# Nanobody swaps against a rotifer ADP-ribosyltransferase

The target was the NAD(P)(+)--arginine ADP-ribosyltransferase of Rotaria sp. Silwood1.

Target sequence: MSSKVNPRLASAPIGQEPLQFLKAIKGYEKEPIVSLEQVCEPLHGILDELNENIQIAKMNCTRPSDGLTQDESAAIHIYTMEWDESESSLYAKLNRILRAPERRLLKPWFRYLKLFLTALYKLPSVDCQLWRGVKEDLSHLYPKGEFRIWWSFSSCTTALDVLQRPNFIGKSGTRTLFSIEGSKCGKNISRHSYYQHEDEILLLPGTYLQAQRN

Starting nanobody (both chains numbered sequentially): QVQLVESGGGSVQAGGSLRLSCAASGSVLSKYLMAWFRQAPGKGREGVAVINRIAFYDDAVKGRFTISQDNAKNTLYLQMNSLKPEDTAMYYCAAADKGYGIIGWVDPLVFKYWGQGTQVTVSS

Computed backbone of the complex, before any changes:
Amino acid sequence: MSSKVNPRLASAPIGQEPLQFLKAIKGYEKEPIVSLEQVCEPLHGILDELNENIQIAKMNCTRPSDGLTQDESAAIHIYTMEWDESESSLYAKLNRILRAPERRLLKPWFRYLKLFLTALYKLPSVDCQLWRGVKEDLSHLYPKGEFRIWWSFSSCTTALDVLQRPNFIGKSGTRTLFSIEGSKCGKNISRHSYYQHEDEILLLPGTYLQAQRN
Amino acid sequence: QVQLVESGGGSVQAGGSLRLSCAASGSVLSKYLMAWFRQAPGKGREGVAVINRIAFYDDAVKGRFTISQDNAKNTLYLQMNSLKPEDTAMYYCAAADKGYGIIGWVDPLVFKYWGQGTQVTVSS
């Protein structure tokens, strides 16, 4: 049996995306590109076990691919790591704030976001058909022809069979499956992720979607 | 081959209007995330407006500036109304991969293609 299941694919919080239009995120781009330790300094009051997880991420990213520095690769890696409780994980707290209308709550994250986004920008963009799913009926939120914005980082996969495994959303029961098509729509983070075998594609905040079918 | 050429800059008094145009080659407007940046003397390039089906604006220009595009003419526009002296800058048209989304538009590092710029000067 495989180890931990990637929670961003298995229990994606798609239903928590707000329908309201949120303000643009500005200010992070002015931050300097510095070490993972330095960019995480403002986050010690927000994230438990941060020093330990920074060390793990850096140790796992000593010779990163894709032309990334160790700090850049580790910024992706730590985003994908699971804390003892899923709601305590970096990705969960960051994405919750990204879905919130109060953009000032992102200020402690600006240094981390600069490093993380700079790393993602260096990865090649992916032209592909992507899949994302949840064990809920969300069809009422995505009427044909209407636009929706996913304000948080969104984990997708190119491999539908990954989502259909029992550990993920499976093949039966209540579910919503999103087939996402686009040119240069996401970033393949697999080579920097804690979960290397799921072909994880990350869509950046503010991804604009139009439902083609219900 | 991506080519971007700005025009429409000039001198205007405060309260006036200008319309900037960016002529783009081929199918650039349909393939890329299109934005306007500006650079005042002694400052870095700052995002002004971006369009990807929806427009986003810097707070300093919201309500006064309108970004739009005409794919048939391969032209990006910036309508600038109620101009202020602090709007004085070199204005640039820029293009990036659409995957950077709305969050990336404020960061000049994500933009691969740039025009040479057009000067806007607003006198009091």
């Amino acid at each position: 049996m495989s180890s931990k299941v990637n929670p961003r694919l298995a229990s994606a919080p798609i239903g928590q995306e707000p329908l309201q239009f949120l303000k643009a995120i500005k200010g992070y781009e002015k931050e300097p590109i510095v070490s993972l330790e330095q960019v995480c300094e403002p986050l010690h009051g927000i994230l438990d076990e941060l020093n330990e997880n920074i060390q793990i991420a850096k140790m796992n990213c000593t010779r990163p691919s894709d032309g990334l520095t160790q700090d850049e690769s580790a910024a992706i890696h730590i985003y994908t790591m699971e804390w003892d409780e899923s709601e305590s994980s970096l990705y969960a707290k960051l994405n919750r704030i990204l879905r919130a209308p109060e953009r000032r709550l992102l200020k402690p994250w600006f240094r981390y976001l600069k490093l993380f986004l700079t790393a993602l920008y260096k990865l090649p963009s992916v032209d592909c058909q992507l899949w994302r799913g949840v064990k809920e009926d969300l069809s009422h939120l995505y009427p044909k022809g209407e636009f929706r914005i996913w304000w948080s980082f969104s984990s997708c996969t190119t491999a539908l069979d990954v989502l259909q495994r029992p550990n993920f959303i499976g093949k039966s029961g209540t579910r919503t499956l999103f087939s996402i098509e686009g040119s240069k729509c996401g970033k393949n983070i697999s080579r920097h992720s804690y979960y290397q075998h799921e072909d994880e594609i990350l869509l950046l905040p503010g991804t604009y979607l139009q439902a083609q079918r219900n | 081959q991506v080519q971007l050429v700005e025009s429409g800059g000039g001198s205007v008094q405060a309260g006036g209007s200008l319309r900037l145009s960016c002529a783009a080659s081929g199918s650039v407007l349909s393939k890329y995330l299109m934005a306007w940046f500006r650079q005042a003397p002694g400052k870095g390039r700052e995002g002004v407006a971006v369009i990807n089906r929806i427009a986003f604006y810097d707070d300093a220009v919201k309500g006064r500036f309108t970004i739009s595009q005409d794919n048939a003419k391969n032209t990006l526009y910036l309508q600038m109304n109620s101009l202020k002296p602090e709007d004085t800058a070199m204005y640039y048209c820029a293009a990036a991969d659409k995957g950077y989304g709305i969050i990336g538009w404020v960061d000049p590092l994500v933009f691969k293609y740039w025009g040479q710029g057009t000067q806007v000067t607003v006198s009091s």

All structures and binding effects described here were predicted by computation, and none was measured.

## CDR3 beside the target's Y121

The first mutant, V to P at position 110 in the binder's CDR3, was predicted to bind better. Proline rested against the target's helical residue Y121, as valine had. With the partner unchanged, the gain may have come from proline's ring restricting the backbone while still offering a nonpolar surface. This mutant became the working design.

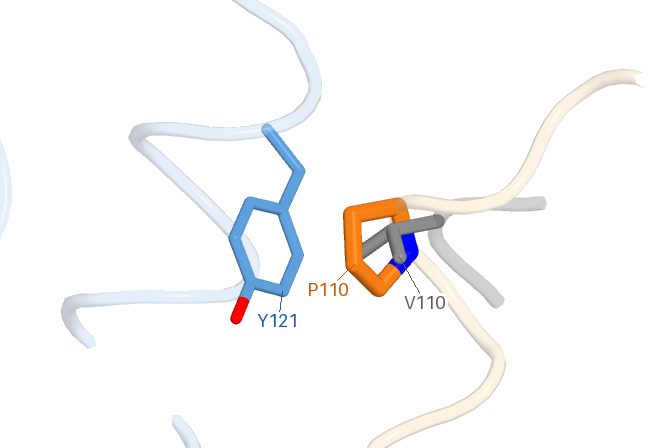
V to P at position 110 beside the target's Y121, with the old side chain gray, the new one orange and target residues blue. Throughout, dashed lines are the polar contacts of just the one model drawn; only those that persist from model to model count as bonds in the text.

Swapping L to T at neighboring position 109 left predicted binding about the same. Leucine had lain against the target's T118 and Y121, whereas the shorter threonine reached only Y121. The T118 contact therefore seemed to contribute little, and the working design kept leucine.

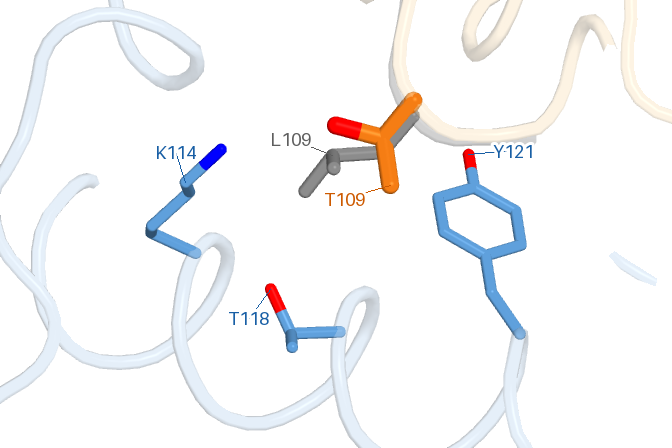
L to T at position 109, with the target's K114, T118 and Y121.

With P to E at position 108 and P to V at position 110, the modelled interface deteriorated. Neither residue at 108 held a consistent target contact, and the restored valine still met Y121, but the binder shifted on the target. Its F56 gained contact with W151 and its G104 a backbone hydrogen bond with I25, while its D97 lost a hydrogen bond to S125 and its I103 left I25. Undoing the earlier gain at 110 probably contributed, and the effect of glutamate could not be separated. Both prolines stayed.

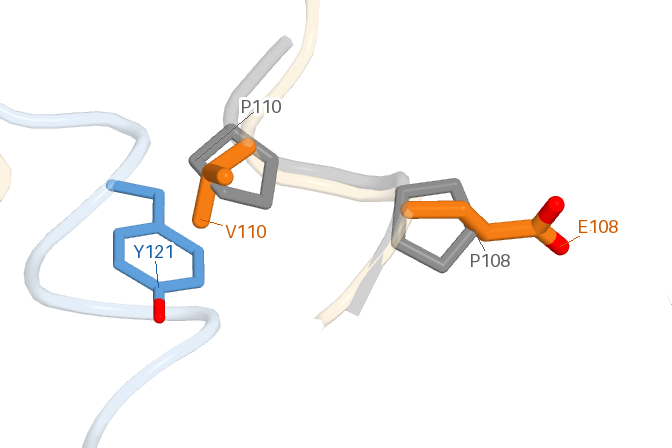
P to E at position 108 and P to V at position 110, with the target's Y121.

## The contacts with the target's F21 and K114

In CDR2, F to V at position 56 made no appreciable difference to predicted binding. Both side chains lay against the target's loop residue F21, suggesting that this contact did not require an aromatic ring. Elsewhere, the binder's I102 gained contact with F21 and its V106 with K26. The swap was not carried forward.

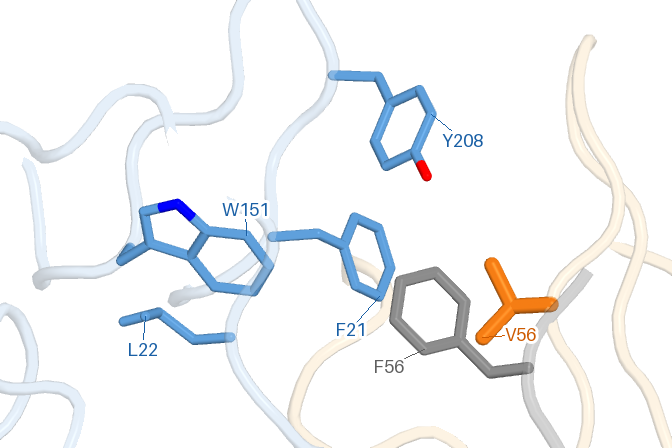
F to V at position 56, with the target's F21, L22, W151 and Y208.

The mutant with D to Y at position 107 in CDR3 was predicted to bind far worse. Aspartate had sat against the target's Y28 and E29 and formed a salt bridge with its K114. The mutant could not be placed reliably on the target, so its contacts were unknown. Tyrosine lacks a negative charge, and loss of the salt bridge was a plausible cause. The working design was unchanged.

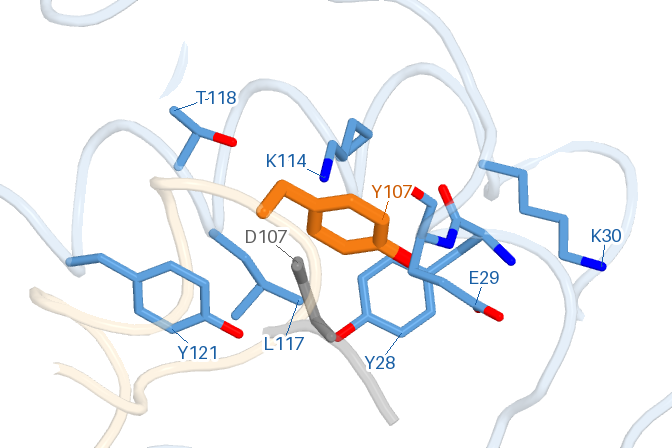
D to Y at position 107, laid onto the earlier design's pose, with target residues including Y28, E29 and K114.

Combining G to L at position 101 with D to T at position 107 also made the modelled interface deteriorate sharply, leaving no dependable binding position. The binder's G101 had only grazed the target's P205, G206 and T207, where leucine might have lacked room. Threonine is close to aspartate in size but offers K114 no opposite charge. Either swap could have been responsible, and neither was kept.

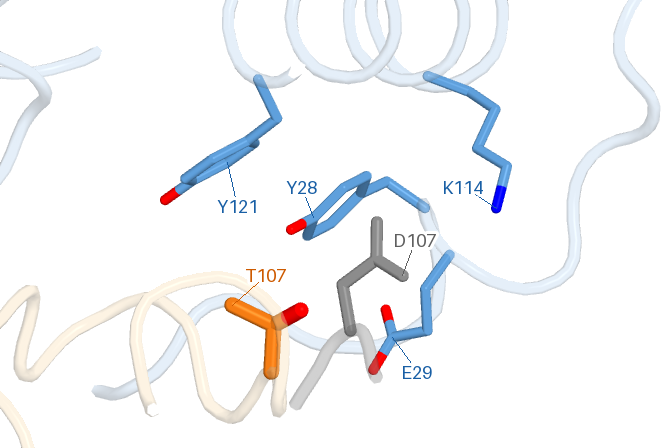
D to T at position 107, with the target's Y28, E29, K114 and Y121.

Far worse binding was likewise predicted for G to Y at position 104 together with D to W at position 107. The glycine had been in marginal contact with the target's Y28 and Y121. This mutant removed the charge facing K114 and put large rings at nearby loop positions, and its placement was too uncertain to tell these effects apart. It was set aside.

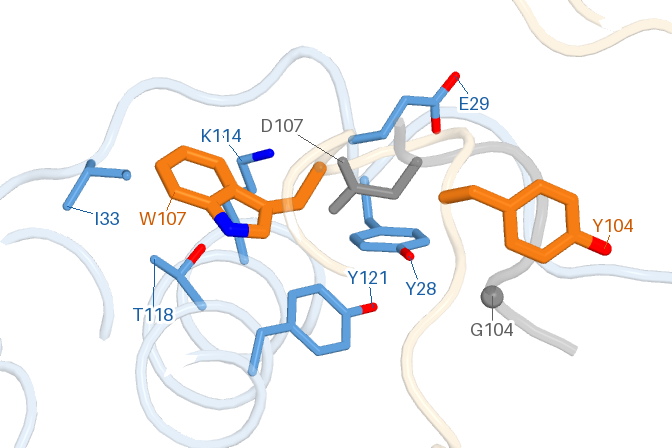
G to Y at position 104 and D to W at position 107, laid onto the earlier design's pose, with target residues including Y28, E29, K114 and Y121.

## Around the target's P205, Y208 and K184

The modelled interface improved with N to V at position 52 in CDR2 and I to T at position 103 in CDR3. Asparagine had scarcely reached the target's strand residue Y208, whereas valine packed against it. Threonine preserved isoleucine's contacts with the target's I25 and P205 and added main-chain hydrogen bonds with both. It also hydrogen-bonded to the backbone of P205 and G206, as a small hydroxyl-bearing side chain can. The binder's V106 additionally met K26. Better nonpolar packing and better polar pairing were both plausible contributors, and the two swaps entered the working design together.

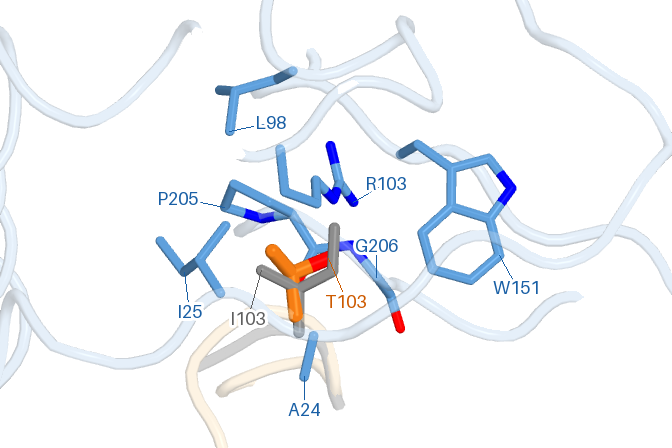
I to T at position 103, with target residues including I25, W151, P205 and G206.

A mutant carrying R to G at position 53 and L to E at position 109 was predicted to bind worse. The binder's R53 had lain against the target's F147 and Y208, aromatic faces that suit a long cationic side chain, and glycine kept only a faint contact with Y208. Glutamate formed a salt bridge with the target's K114, hydrogen-bonded to T118 and still met Y121. Meanwhile, the binder's T103 lost its main-chain bond with P205. The new polar contacts apparently did not offset the losses, and the pair was dropped.

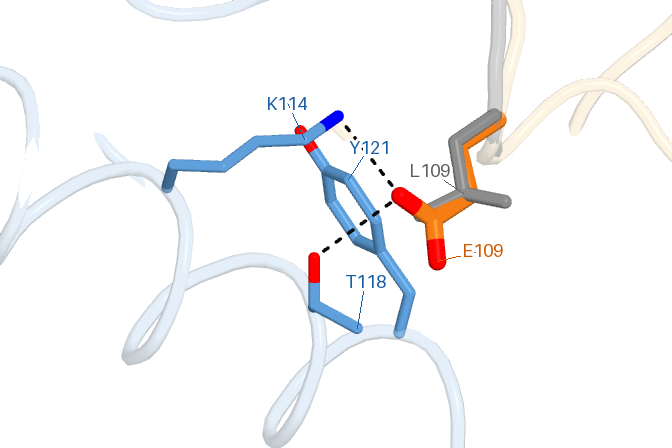
L to E at position 109, with the target's K114, T118 and Y121.

When R to G at position 53 was paired with T to L at position 103, the modelled interface again deteriorated. Glycine gave up the same aromatic packing. Leucine still touched the target's I25 and P205 but made none of threonine's hydrogen bonds, and the binder's G104 lost its bond to Y28. The binder's V106 traded K26 for Y28, and its F56 reached I149. The shared result made removal of R53 a suspect, although it was never tested alone. The working design retained R53 and T103.

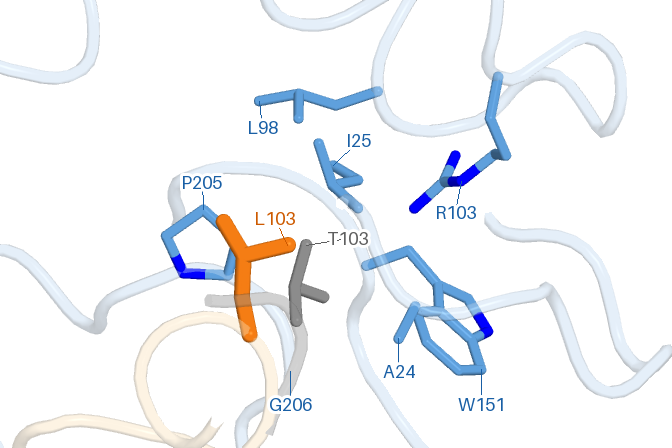
T to L at position 103, with target residues including I25, W151, P205 and G206.

The charge reversal D to K at position 97 in CDR3 was predicted to bind far worse. Aspartate had hydrogen-bonded to the target's S125 and rested against its K184, while lysine found no lasting partner. Repulsion from K184 may have disturbed the loop, since the binder's T103 also lost bonds with P205 and G206, though it gained contact with W151. Aspartate was retained.

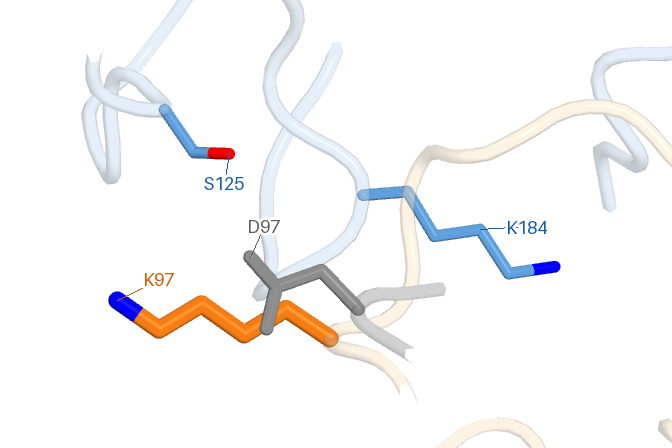
D to K at position 97, with the target's S125 and K184.

Adding just a methyl group, G to A at position 104, gave worse predicted binding. The glycine backbone had hydrogen-bonded to the target's Y28, but alanine only brushed Y28 and Y121. The binder's T103 lost bonds with P205 and G206 and its V106 left K26, although its Y100 gained contact with L204. The loop may have needed glycine's small size or backbone freedom, which would also fit the earlier tyrosine-containing mutant. The swap was rejected.

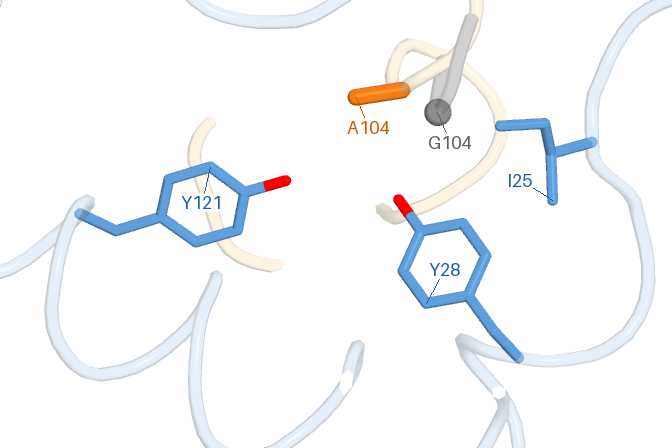
G to A at position 104, with the target's I25, Y28 and Y121.

## Along the target's K23 to E29 stretch

The swap of V to Y at position 106 in CDR3 was predicted to bind better. Valine had touched the target's K26 and E29, and tyrosine kept both while extending to A24. Its broad ring probably covered more of this surface, where the nonpolar stems of charged side chains can support packing. A salt bridge also appeared between the binder's D59 and the target's K23. The mutant became the working design.

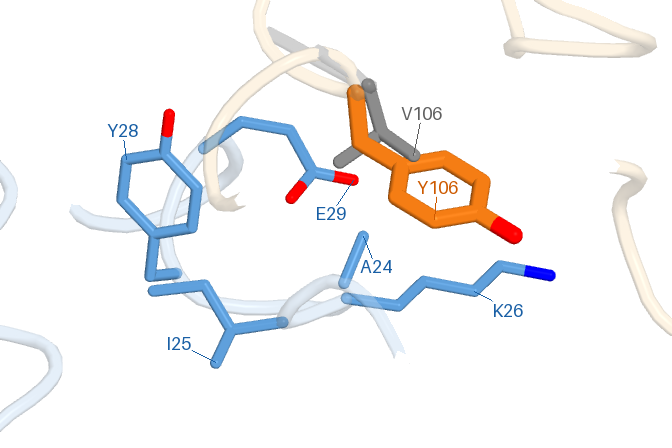
V to Y at position 106, with the target's A24, I25, K26, Y28 and E29.

Predicted binding fell steeply with D to Y at position 58 in CDR2. Aspartate had formed a salt bridge with the target's K26, and tyrosine made no persistent contact in its place. A new contact between the binder's W105 and the target's A24 did not compensate. This site appeared to depend on charge pairing, and D58 stayed.

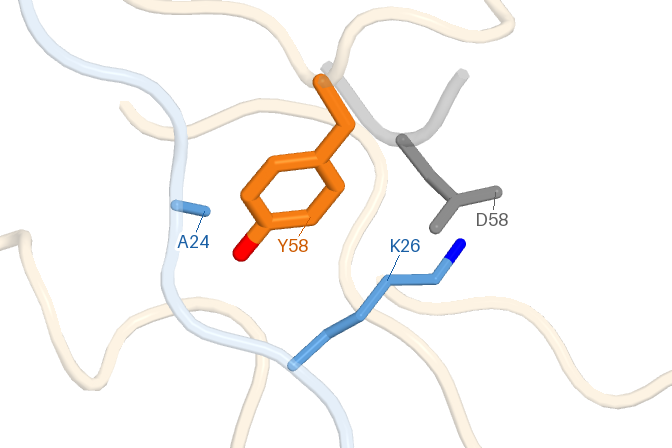
D to Y at position 58, with the target's A24 and K26.

For D to S at position 107, the modelled interface deteriorated severely. Serine still touched the target's Y28 but lost E29 and the salt bridge with K114. The binder's F56 gained contact with F21 and its D97 a hydrogen bond to S125, without rescuing the result. Because serine is small, crowding could not explain all the losses at 107, and the missing negative charge was the feature that every replacement shared. The working design kept aspartate.

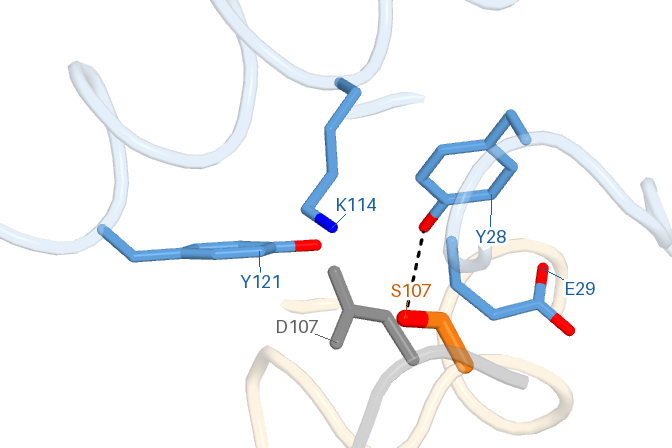
D to S at position 107, with the target's Y28, E29, K114 and Y121.

## Beside the target's G206 and Y208

The mutant with G to P at position 101 in CDR3 was predicted to bind far worse. Glycine had only skimmed the target's L204 to T207, whereas proline packed against C185, L204, P205 and G206. Other contacts appeared as well, but the binder's R53 left Y208, its Y100 left K187, and its T103 lost the main-chain bond with P205. As may have happened with leucine here, a larger and less flexible residue seemed to displace its neighbors. Glycine remained.

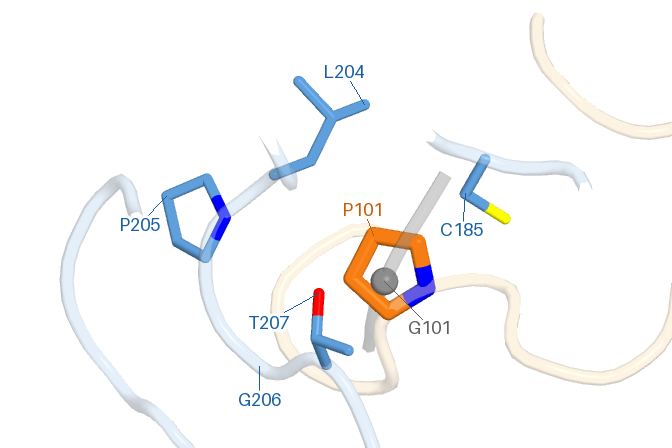
G to P at position 101, with the target's C185, L204, P205, G206 and T207.

Predicted binding was essentially unchanged by I to F at position 54 in CDR2. Both residues packed against the target's F21 and Y208, and in the mutant the binder's F56 also met F21. Either nonpolar shape appeared adequate, so the working design stayed as it was.

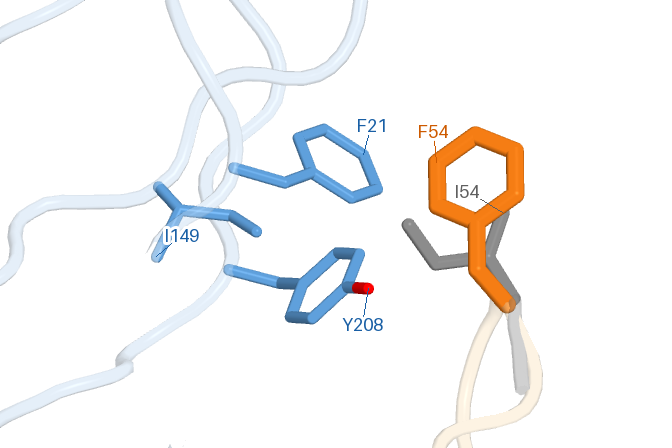
I to F at position 54, with the target's F21, I149 and Y208.

Swapping I to K at position 102 in CDR3 gave far worse predicted binding. Isoleucine had packed against the target's W151 and G206 and shared a main-chain hydrogen bond with G206. No trustworthy arrangement emerged for the mutant, but the cost of burying a charge at this nonpolar contact was a likely explanation. The swap was not adopted.

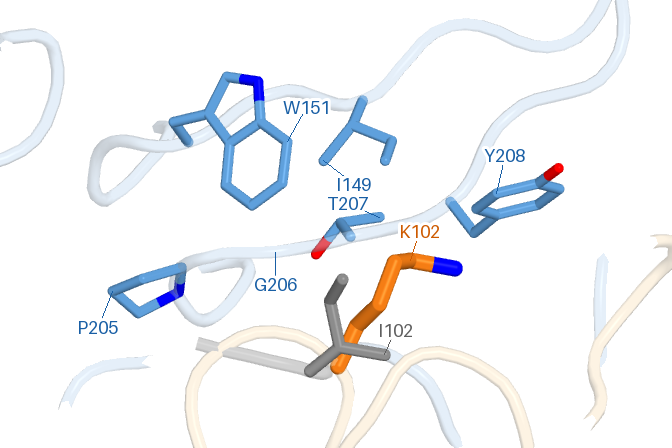
I to K at position 102, with target residues including I149, W151, G206 and Y208.

## The resulting interface

The best design carried N to V at position 52, I to T at position 103, V to Y at position 106 and V to P at position 110. It was predicted to bind far better than the starting nanobody, and its interface was modelled with confidence.

Final sequence: QVQLVESGGGSVQAGGSLRLSCAASGSVLSKYLMAWFRQAPGKGREGVAVIVRIAFYDDAVKGRFTISQDNAKNTLYLQMNSLKPEDTAMYYCAAADKGYGITGWYDPLPFKYWGQGTQVTVSS

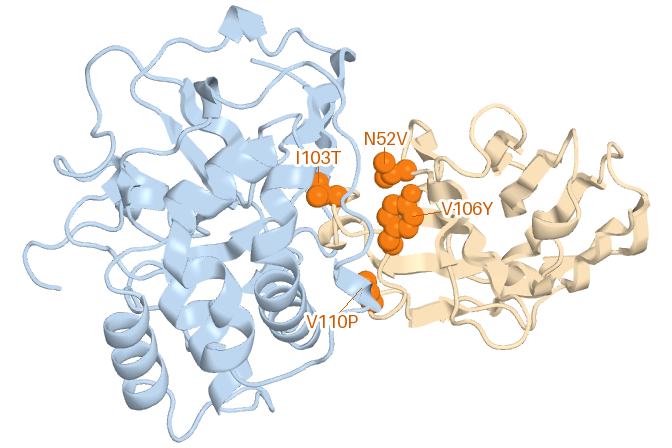
The final complex, with the target pale blue, the binder pale orange and the side chains that differ from the start shown as orange spheres.

The predictions favored acidic binder residues facing the target's lysines: D107 at K114, D58 at K26 and D97 beside K184. Within CDR3, they favored nonpolar I102 against the target's W151, a broad Y106 across A24, K26 and E29, and P110 at Y121. The preferred design also had small, hydrogen-bonding T103 at the target's P205 and G206, and V52 and R53 on its Y208, although those positions were changed only in combination. Binder positions 54 and 56 tolerated other nonpolar side chains, and 109 tolerated threonine.

The changes to avoid, by these predictions, were removing or reversing those acidic charges, placing lysine at 102, and replacing the glycines at 101 and 104. Added contacts did not help in mutants that also lost the hydrogen bonds between CDR3 and the target's backbone around P205.